Engineer: The target is signal peptidase I from Candidatus Peribacteria.

Target sequence: MNNIFKGNASDTNDYQGWFLGHFLPKDSPMCSSDLEMKWGTAKAGWEREEWAPAIEQQTISILISGECVTVFPDEEVELNKPGDYVIWQNVSHSFRAISDCTLLTIRWPSID

Starting binder: SEEEMEEFLEKFFKQVKDPKEAKKQLEIVEARIEYLEKNYPGNPEVKREIKLLKRMRHILILTLDFPK

Predicted structure:
Amino acid sequence: MNNIFKGNASDTNDYQGWFLGHFLPKDSPMCSSDLEMKWGTAKAGWEREEWAPAIEQQTISILISGECVTVFPDEEVELNKPGDYVIWQNVSHSFRAISDCTLLTIRWPSID
Amino acid sequence: SEEEMEEFLEKFFKQVKDPKEAKKQLEIVEARIEYLEKNYPGNPEVKREIKLLKRMRHILILTLDFPK
């Protein structure tokens, strides 16, 4: 059995950019109950119309490129350098892109 | 069966791509879970339905996470 696998997080998949987590096929090396990961992109000016709900899982989003704002009920957090991150839990959030941007989002645990 | 549930959930994940629809469905699913947990504690058939609904809730939350 091969213990090493290569992929590209930006590849199109049936899971909306979520490329690691418990919801992937059970025979995939990317199926995991420990954490879930998403490669996300947005075009400049894009803003969510619907807020994501508060959840007990802990989430970090790390800016790969571009500039954006993560919006919380009581504050906004601008990410404007590669490597900038925001971590949250138990709060709803929204998002807007300042420029074309790419983020890596990691959430744990994956299992519901 | 577990296989039938996984097949349904994969189809469901592929169907729910619109955040506005996902938000609407999430409200319905959460209300259904709350109702079942309150009114039928300990019922084995209800416990299986709640498990499915919680899996659906997770998918809907993933759809609401942004950016795409």

Analyst: All the structures and outcomes here are computed, and none has been measured in an experiment.

Engineer: The first variant makes the binder swaps F13M and D65K. What do the old residues touch, and what happens?

Analyst: Phe13, in the first helix, rests against the target's Tyr15, Gln16 and Phe23. Asp65, in the tail loop, touches the target's Trp18 and forms a salt bridge with its Arg107. The pair is expected to hurt badly, and the binder has no reliable placement. Lysine may be repelled by Arg107, though losing the aromatic ring could also matter.

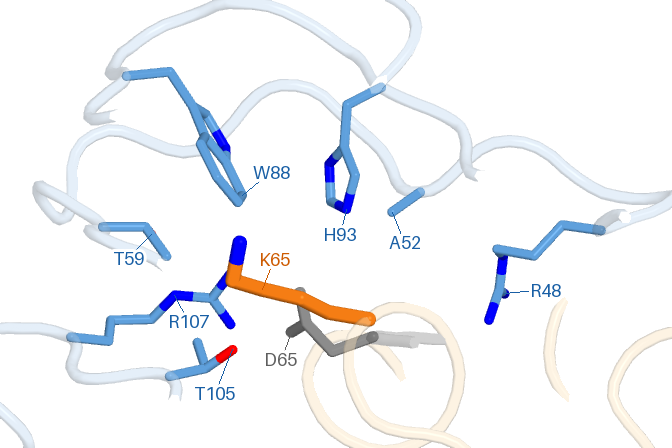
D65K laid onto the earlier pose near target Arg48 and Arg107, with the old side chain gray, the new one orange and target residues blue. The close-ups each come from a single predicted structure, whose polar contacts are dashed; the discussion ignores those that don't recur across predictions.

Engineer: What about R55N? The binder's Arg55, in the third helix, sits near a like charge, the target's Lys26.

Analyst: That is expected to hurt. Asn55 only grazes the target's His22, and contacts with its Glu50 and Ala52 disappear elsewhere. Removing a possible repulsion brings no net gain, and the contacts don't clearly say why.

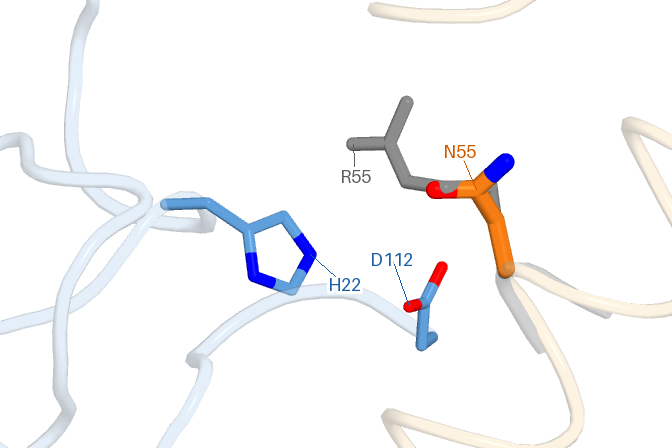
R55N with target His22 and Asp112.

Engineer: Next are F13L and F66L. Phe13 has those same partners, and Phe66, in the tail, lies against the target's Ala42, Trp46, Arg48 and Phe95.

Analyst: Together they are expected to hurt, and the predicted pose becomes uncertain. Leucine may fit these aromatic surroundings less well, but neither swap can be singled out.

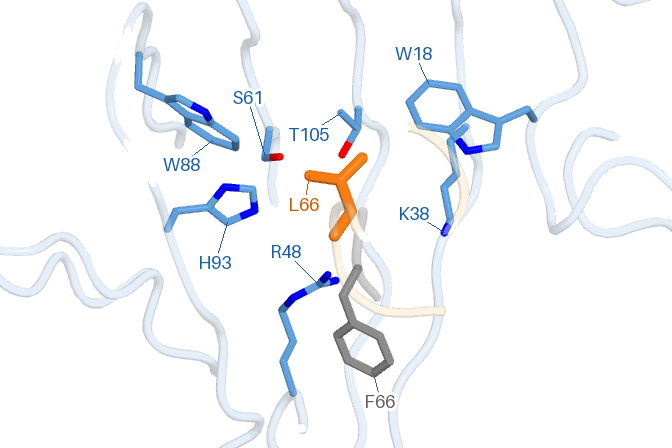
F66L among target Trp18, Lys38, Arg48 and Trp88.

Engineer: Suppose F66L comes with L62F? Leu62, in the third helix, touches the target's Trp18 and Phe23, and has a backbone hydrogen bond with Trp18.

Analyst: This variant is also expected to hurt. Phe62 reaches the target's Glu36 but loses that hydrogen bond, while Leu66 shifts toward the target's Lys38 and Thr105. Either change could unsettle the tail.

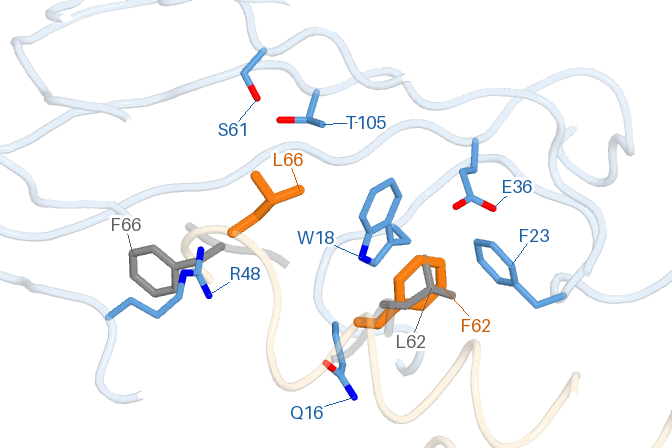
L62F and F66L with target Trp18, Phe23, Glu36 and Thr105.

Engineer: And D65K with F66L, replacing the binder's partner for target Arg107 and the ring beside target Trp46?

Analyst: Expect it to hurt severely, with no dependable pose. Both variants carrying Lys65 fare very poorly, which suggests trouble with a positive charge there, although that swap is never made alone.

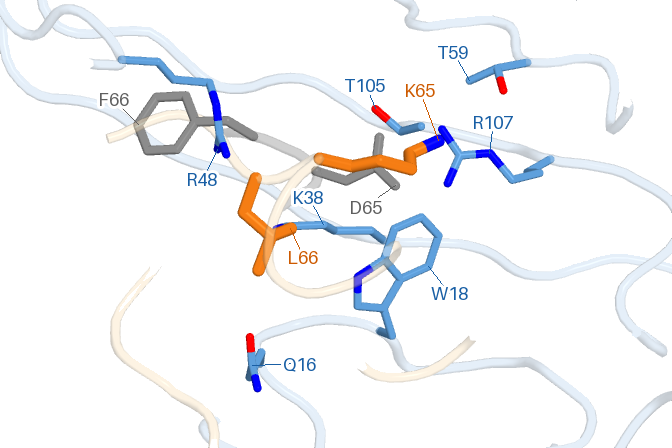
D65K and F66L laid onto the earlier pose near target Trp18, Lys38 and Arg107.

Engineer: Now K23R and L64Y. Lys23, in the second helix, touches the target's Glu50. Leu64 ends the third helix against the target's Ala52 and Pro53, with a backbone hydrogen bond to its Arg48.

Analyst: The expected effect is neutral, so the starting design remains the running best. Arg23 adds a salt bridge to Glu50 and Tyr64 keeps leucine's contacts, but the binder's Pro67 loses a backbone hydrogen bond to the target's Lys38. Gains and losses may cancel.

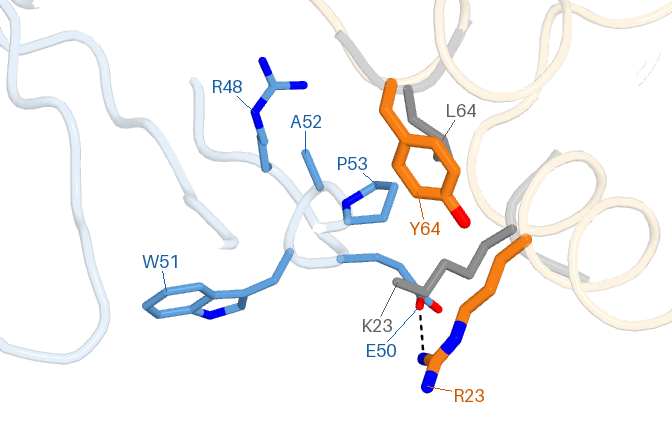
K23R and L64Y beside target Glu50, Ala52 and Pro53.

Engineer: How about F13W with T63V? Phe13 meets the target's Tyr15, Gln16 and Phe23, and Thr63, in the third helix, hydrogen-bonds to Gln16.

Analyst: They are expected to help, and both enter the running best. Trp13 keeps the same partners, while Val63 touches Gln16 without the hydrogen bond. The larger ring may cover this aromatic patch better, but credit belongs to the pair.

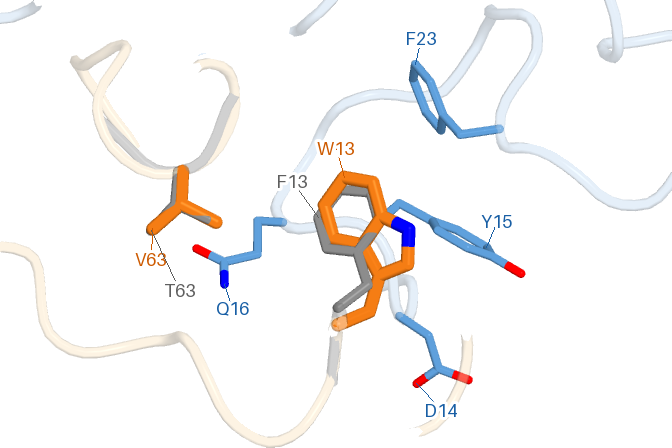
F13W and T63V with target Tyr15, Gln16 and Phe23.

Engineer: What does L62F do alone, where leucine meets the target's Trp18 and Phe23?

Analyst: It is expected to hurt a great deal. Again the ring reaches the target's Glu36 and the backbone bond to Trp18 goes. The binder's Asp65 also loses bonds to the target's Lys38 and Arg48. Phenylalanine is probably too bulky to let the neighboring backbone settle.

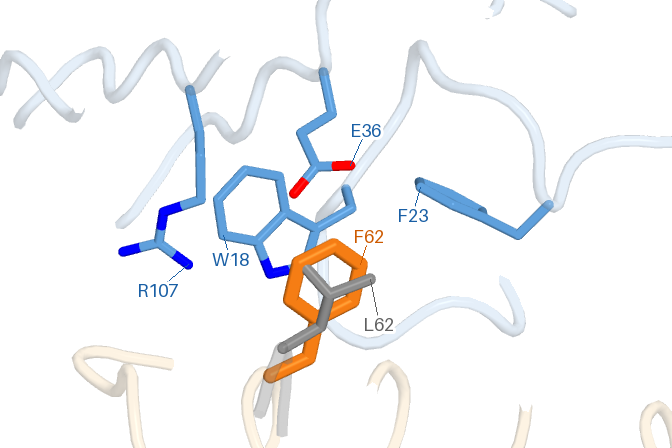
L62F among target Trp18, Phe23, Glu36 and Arg107.

Engineer: Then L62A at that site, with E10K? Glu10, in the first helix, touches and hydrogen-bonds to the target's Tyr15.

Analyst: The combination is expected to hurt. Ala62 keeps the backbone bond to the target's Trp18 but no longer reaches its Phe23, and Lys10 only brushes its Asp14 and Tyr15. Both positions lose contact, so either may contribute.

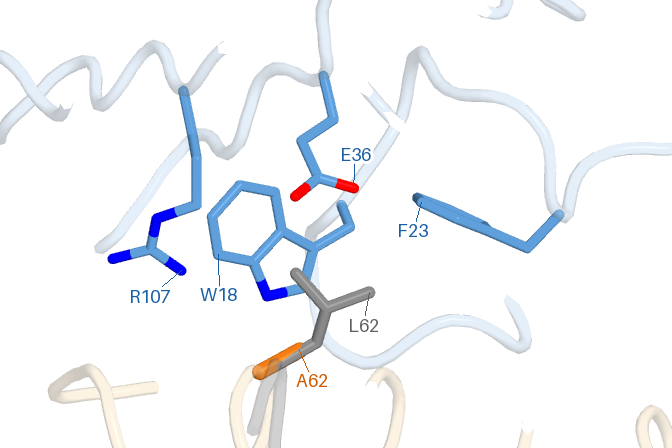
L62A with target Trp18 and Phe23.

Engineer: Next, W13D and D65W. Trp13 covers the patch around target Tyr15. Asp65 forms salt bridges with the target's Arg48 and Arg107, and contacts its Trp18 and Lys38.

Analyst: These are expected to hurt heavily, leaving no trustworthy pose. A charge lands among aromatic rings and a bulky ring among positive charges, both plausible mismatches.

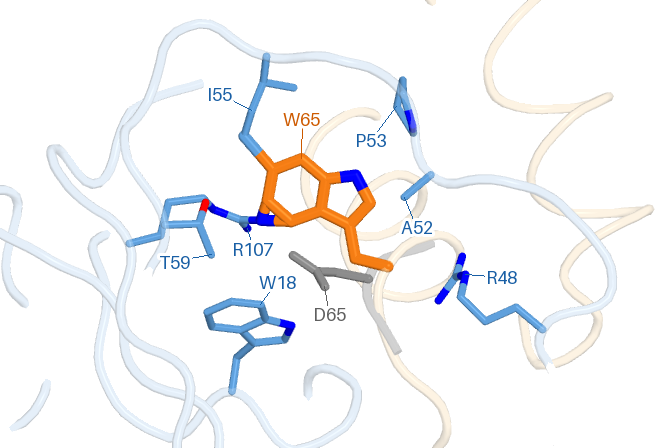
D65W near target Trp18, Arg48 and Arg107.

Engineer: What about W13F with R55K? Trp13 lies against the target's Tyr15, Gln16 and Phe23, while Arg55 just skims its His22.

Analyst: Though conservative, the swaps are expected to hurt. Phe13 loses touch with Gln16, and Lys55 makes only faint contact with the target's Asp112. That fits a preference for tryptophan at 13, without clearing the lysine of blame.

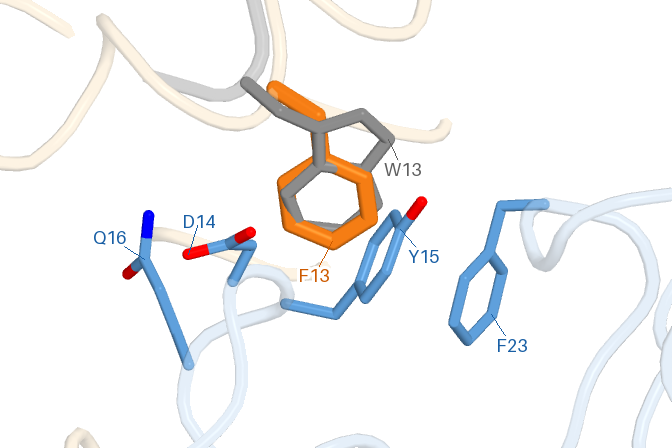
W13F with target Tyr15, Gln16 and Phe23.

Engineer: And F66I? Phe66 now touches the target's Trp46 and Arg48, with a backbone hydrogen bond to Arg48.

Analyst: No real change is expected, and the running best stands. Ile66 keeps that bond and settles against the target's Trp18, Lys38 and Thr105. An aromatic ring seems dispensable here.

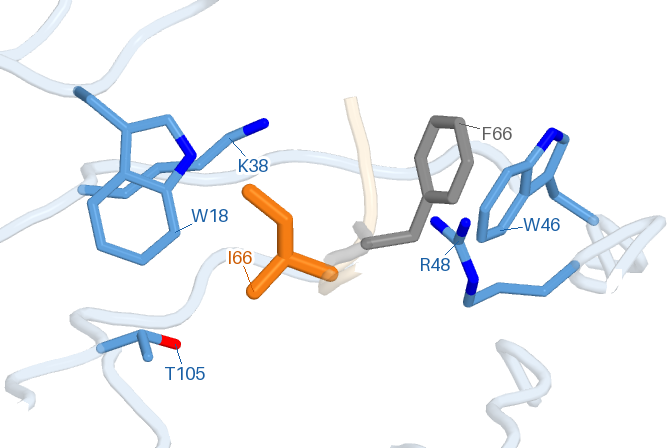
F66I among target Trp18, Lys38, Trp46 and Thr105.

Engineer: Take E10W with W13V. Both old residues touch the target's Tyr15, and Trp13 also meets its Gln16 and Phe23.

Analyst: This is expected to hurt sharply, and the binder's position cannot be predicted with confidence. Valine is probably too small for the patch, and a tryptophan one helical turn away evidently doesn't rescue the variant.

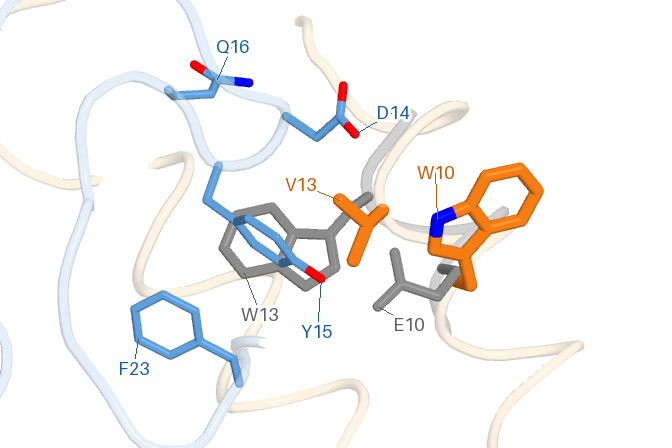
E10W and W13V near target Asp14, Tyr15 and Phe23.

Engineer: What of L26K? The binder's Leu26, in the second helix, leans on the target's Pro53.

Analyst: Lysine is expected to hurt. It still reaches Pro53, but the binder's tail loses contacts with the target's Trp18, Trp46 and Arg48. Leucine may support the binder's own fold better, though the local contact doesn't explain the result.

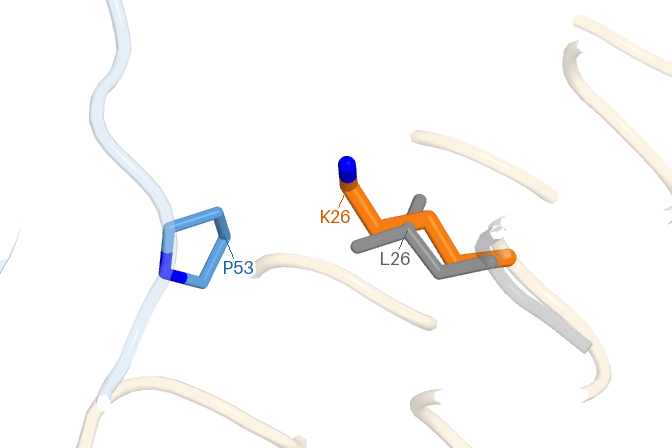
L26K beside target Pro53.

Engineer: Now K68R. The binder's last residue makes a backbone-to-backbone hydrogen bond with the target's Thr41.

Analyst: This swap is expected to help, and it joins the running best. Arg68 keeps the bond and adds contact with the target's Trp46. Arginine's flat, charged end often suits aromatic rings, which may explain the gain, although contacts also shift elsewhere.

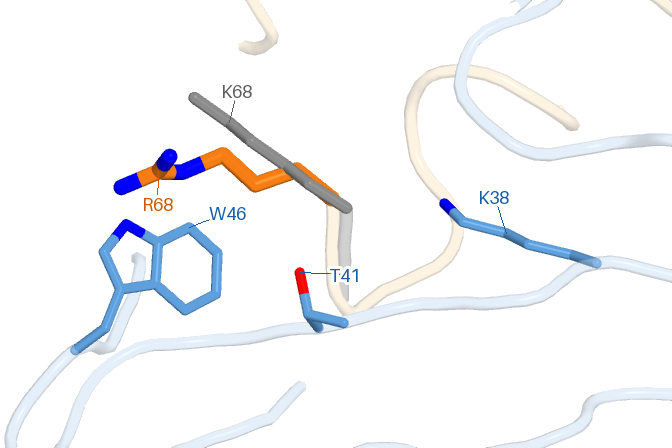
K68R with target Lys38, Thr41 and Trp46.

Engineer: What about E10L and K23M? Glu10 hydrogen-bonds to the target's Tyr15, and Lys23 now does so to the backbone of its Trp51.

Analyst: The pair is expected to help, so the running best takes both. Leu10 lies against the target's Asp14 and Tyr15, while Met23 has only glancing contact with its Glu50 and Trp51. The binder's Trp13 gains contact with the target's Trp18 and a backbone bond to its Gln16. A more nonpolar first helix may seat better, but the swaps aren't separated.

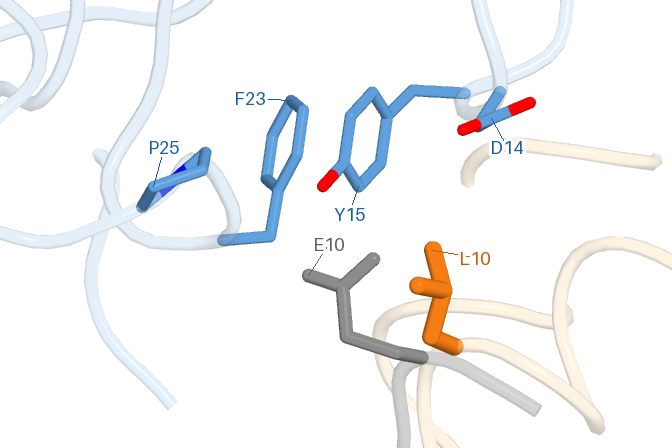
E10L near target Asp14, Tyr15 and Phe23.

Engineer: And F66P, replacing the ring against the target's Trp46 and Arg48?

Analyst: Proline is expected to help and is carried into the running best. It keeps both partners and adds the target's His93, Ser94 and Phe95. Since isoleucine was neutral, the gain may come from proline's compact shape and its stiffening of the tail beside the binder's Pro67.

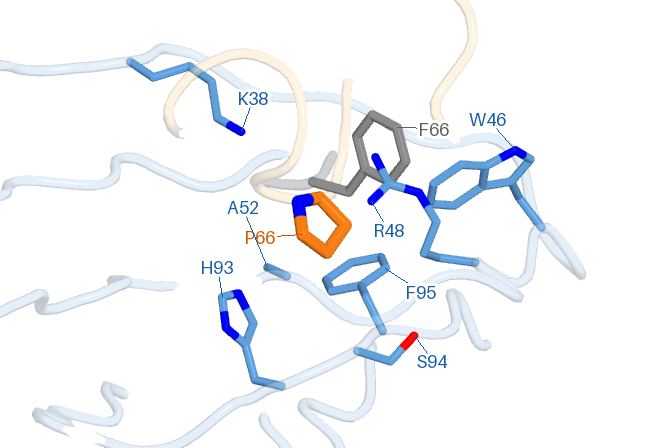
F66P among target Trp46, Arg48, His93, Ser94 and Phe95.

Engineer: Then M23L with L64F? Met23 touches the target's Glu50. Leu64 meets its Pro53 and has a backbone bond to its Arg48.

Analyst: They are expected to hurt greatly. Leu23 still touches Glu50, and Phe64 spreads over the target's Arg48, Trp51, Ala52 and Pro53, but the binder's Asp65 loses a salt bridge to the target's Lys38. The ring might displace the tail, yet tyrosine was tolerated here in an earlier pair, so bulk alone is a doubtful explanation.

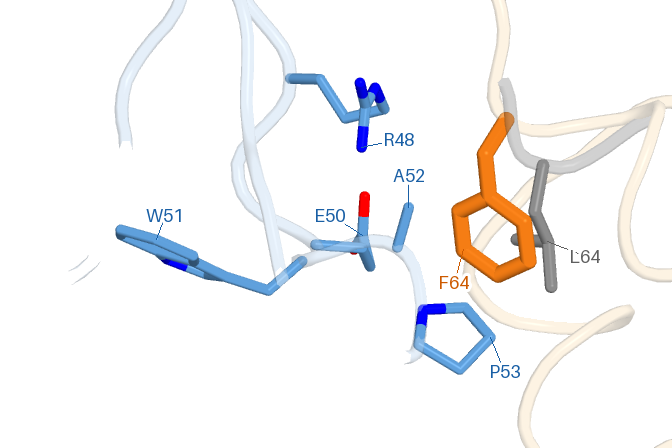
L64F with target Arg48, Trp51, Ala52 and Pro53.

Engineer: Which design comes out best overall?

Analyst: The one carrying E10L, F13W, K23M, T63V, F66P and K68R. It is predicted to be far better than the start, with a confidently modelled interface.

Final binder: SEEEMEEFLLKFWKQVKDPKEAMKQLEIVEARIEYLEKNYPGNPEVKREIKLLKRMRHILILVLDPPR

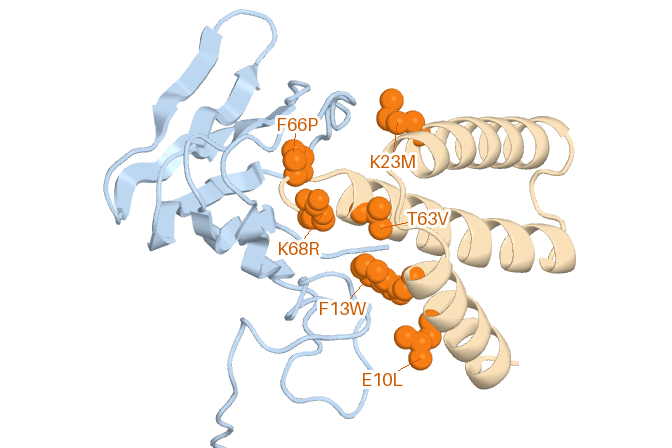
The final complex, with the target pale blue, the binder pale orange and side chains that differ from the start as orange spheres.

Engineer: So what does this target want from a binder?

Analyst: The predictions favor a large aromatic at binder position 13, preferably tryptophan, against the target's Tyr15, Gln16, Trp18 and Phe23. Nonpolar Leu10 and Val63 fit alongside it, though each arrived with another swap. Position 62 suits leucine, which reaches the target's Phe23 while preserving the backbone bond to its Trp18.

In the binder's tail, they favor Asp65 between the target's Lys38 and Arg107, then prolines at 66 and 67 against its Trp46 and Phe95. Arginine beats lysine at 68, although its contact with Trp46 doesn't persist in the final model. The binder's Leu26, Arg55 and Leu64 are best kept.

They disfavor phenylalanine at 62 and lysine at 26. On the evidence of paired swaps, they also argue against small or charged residues at 13, alanine at 62, and positive or bulky residues at 65.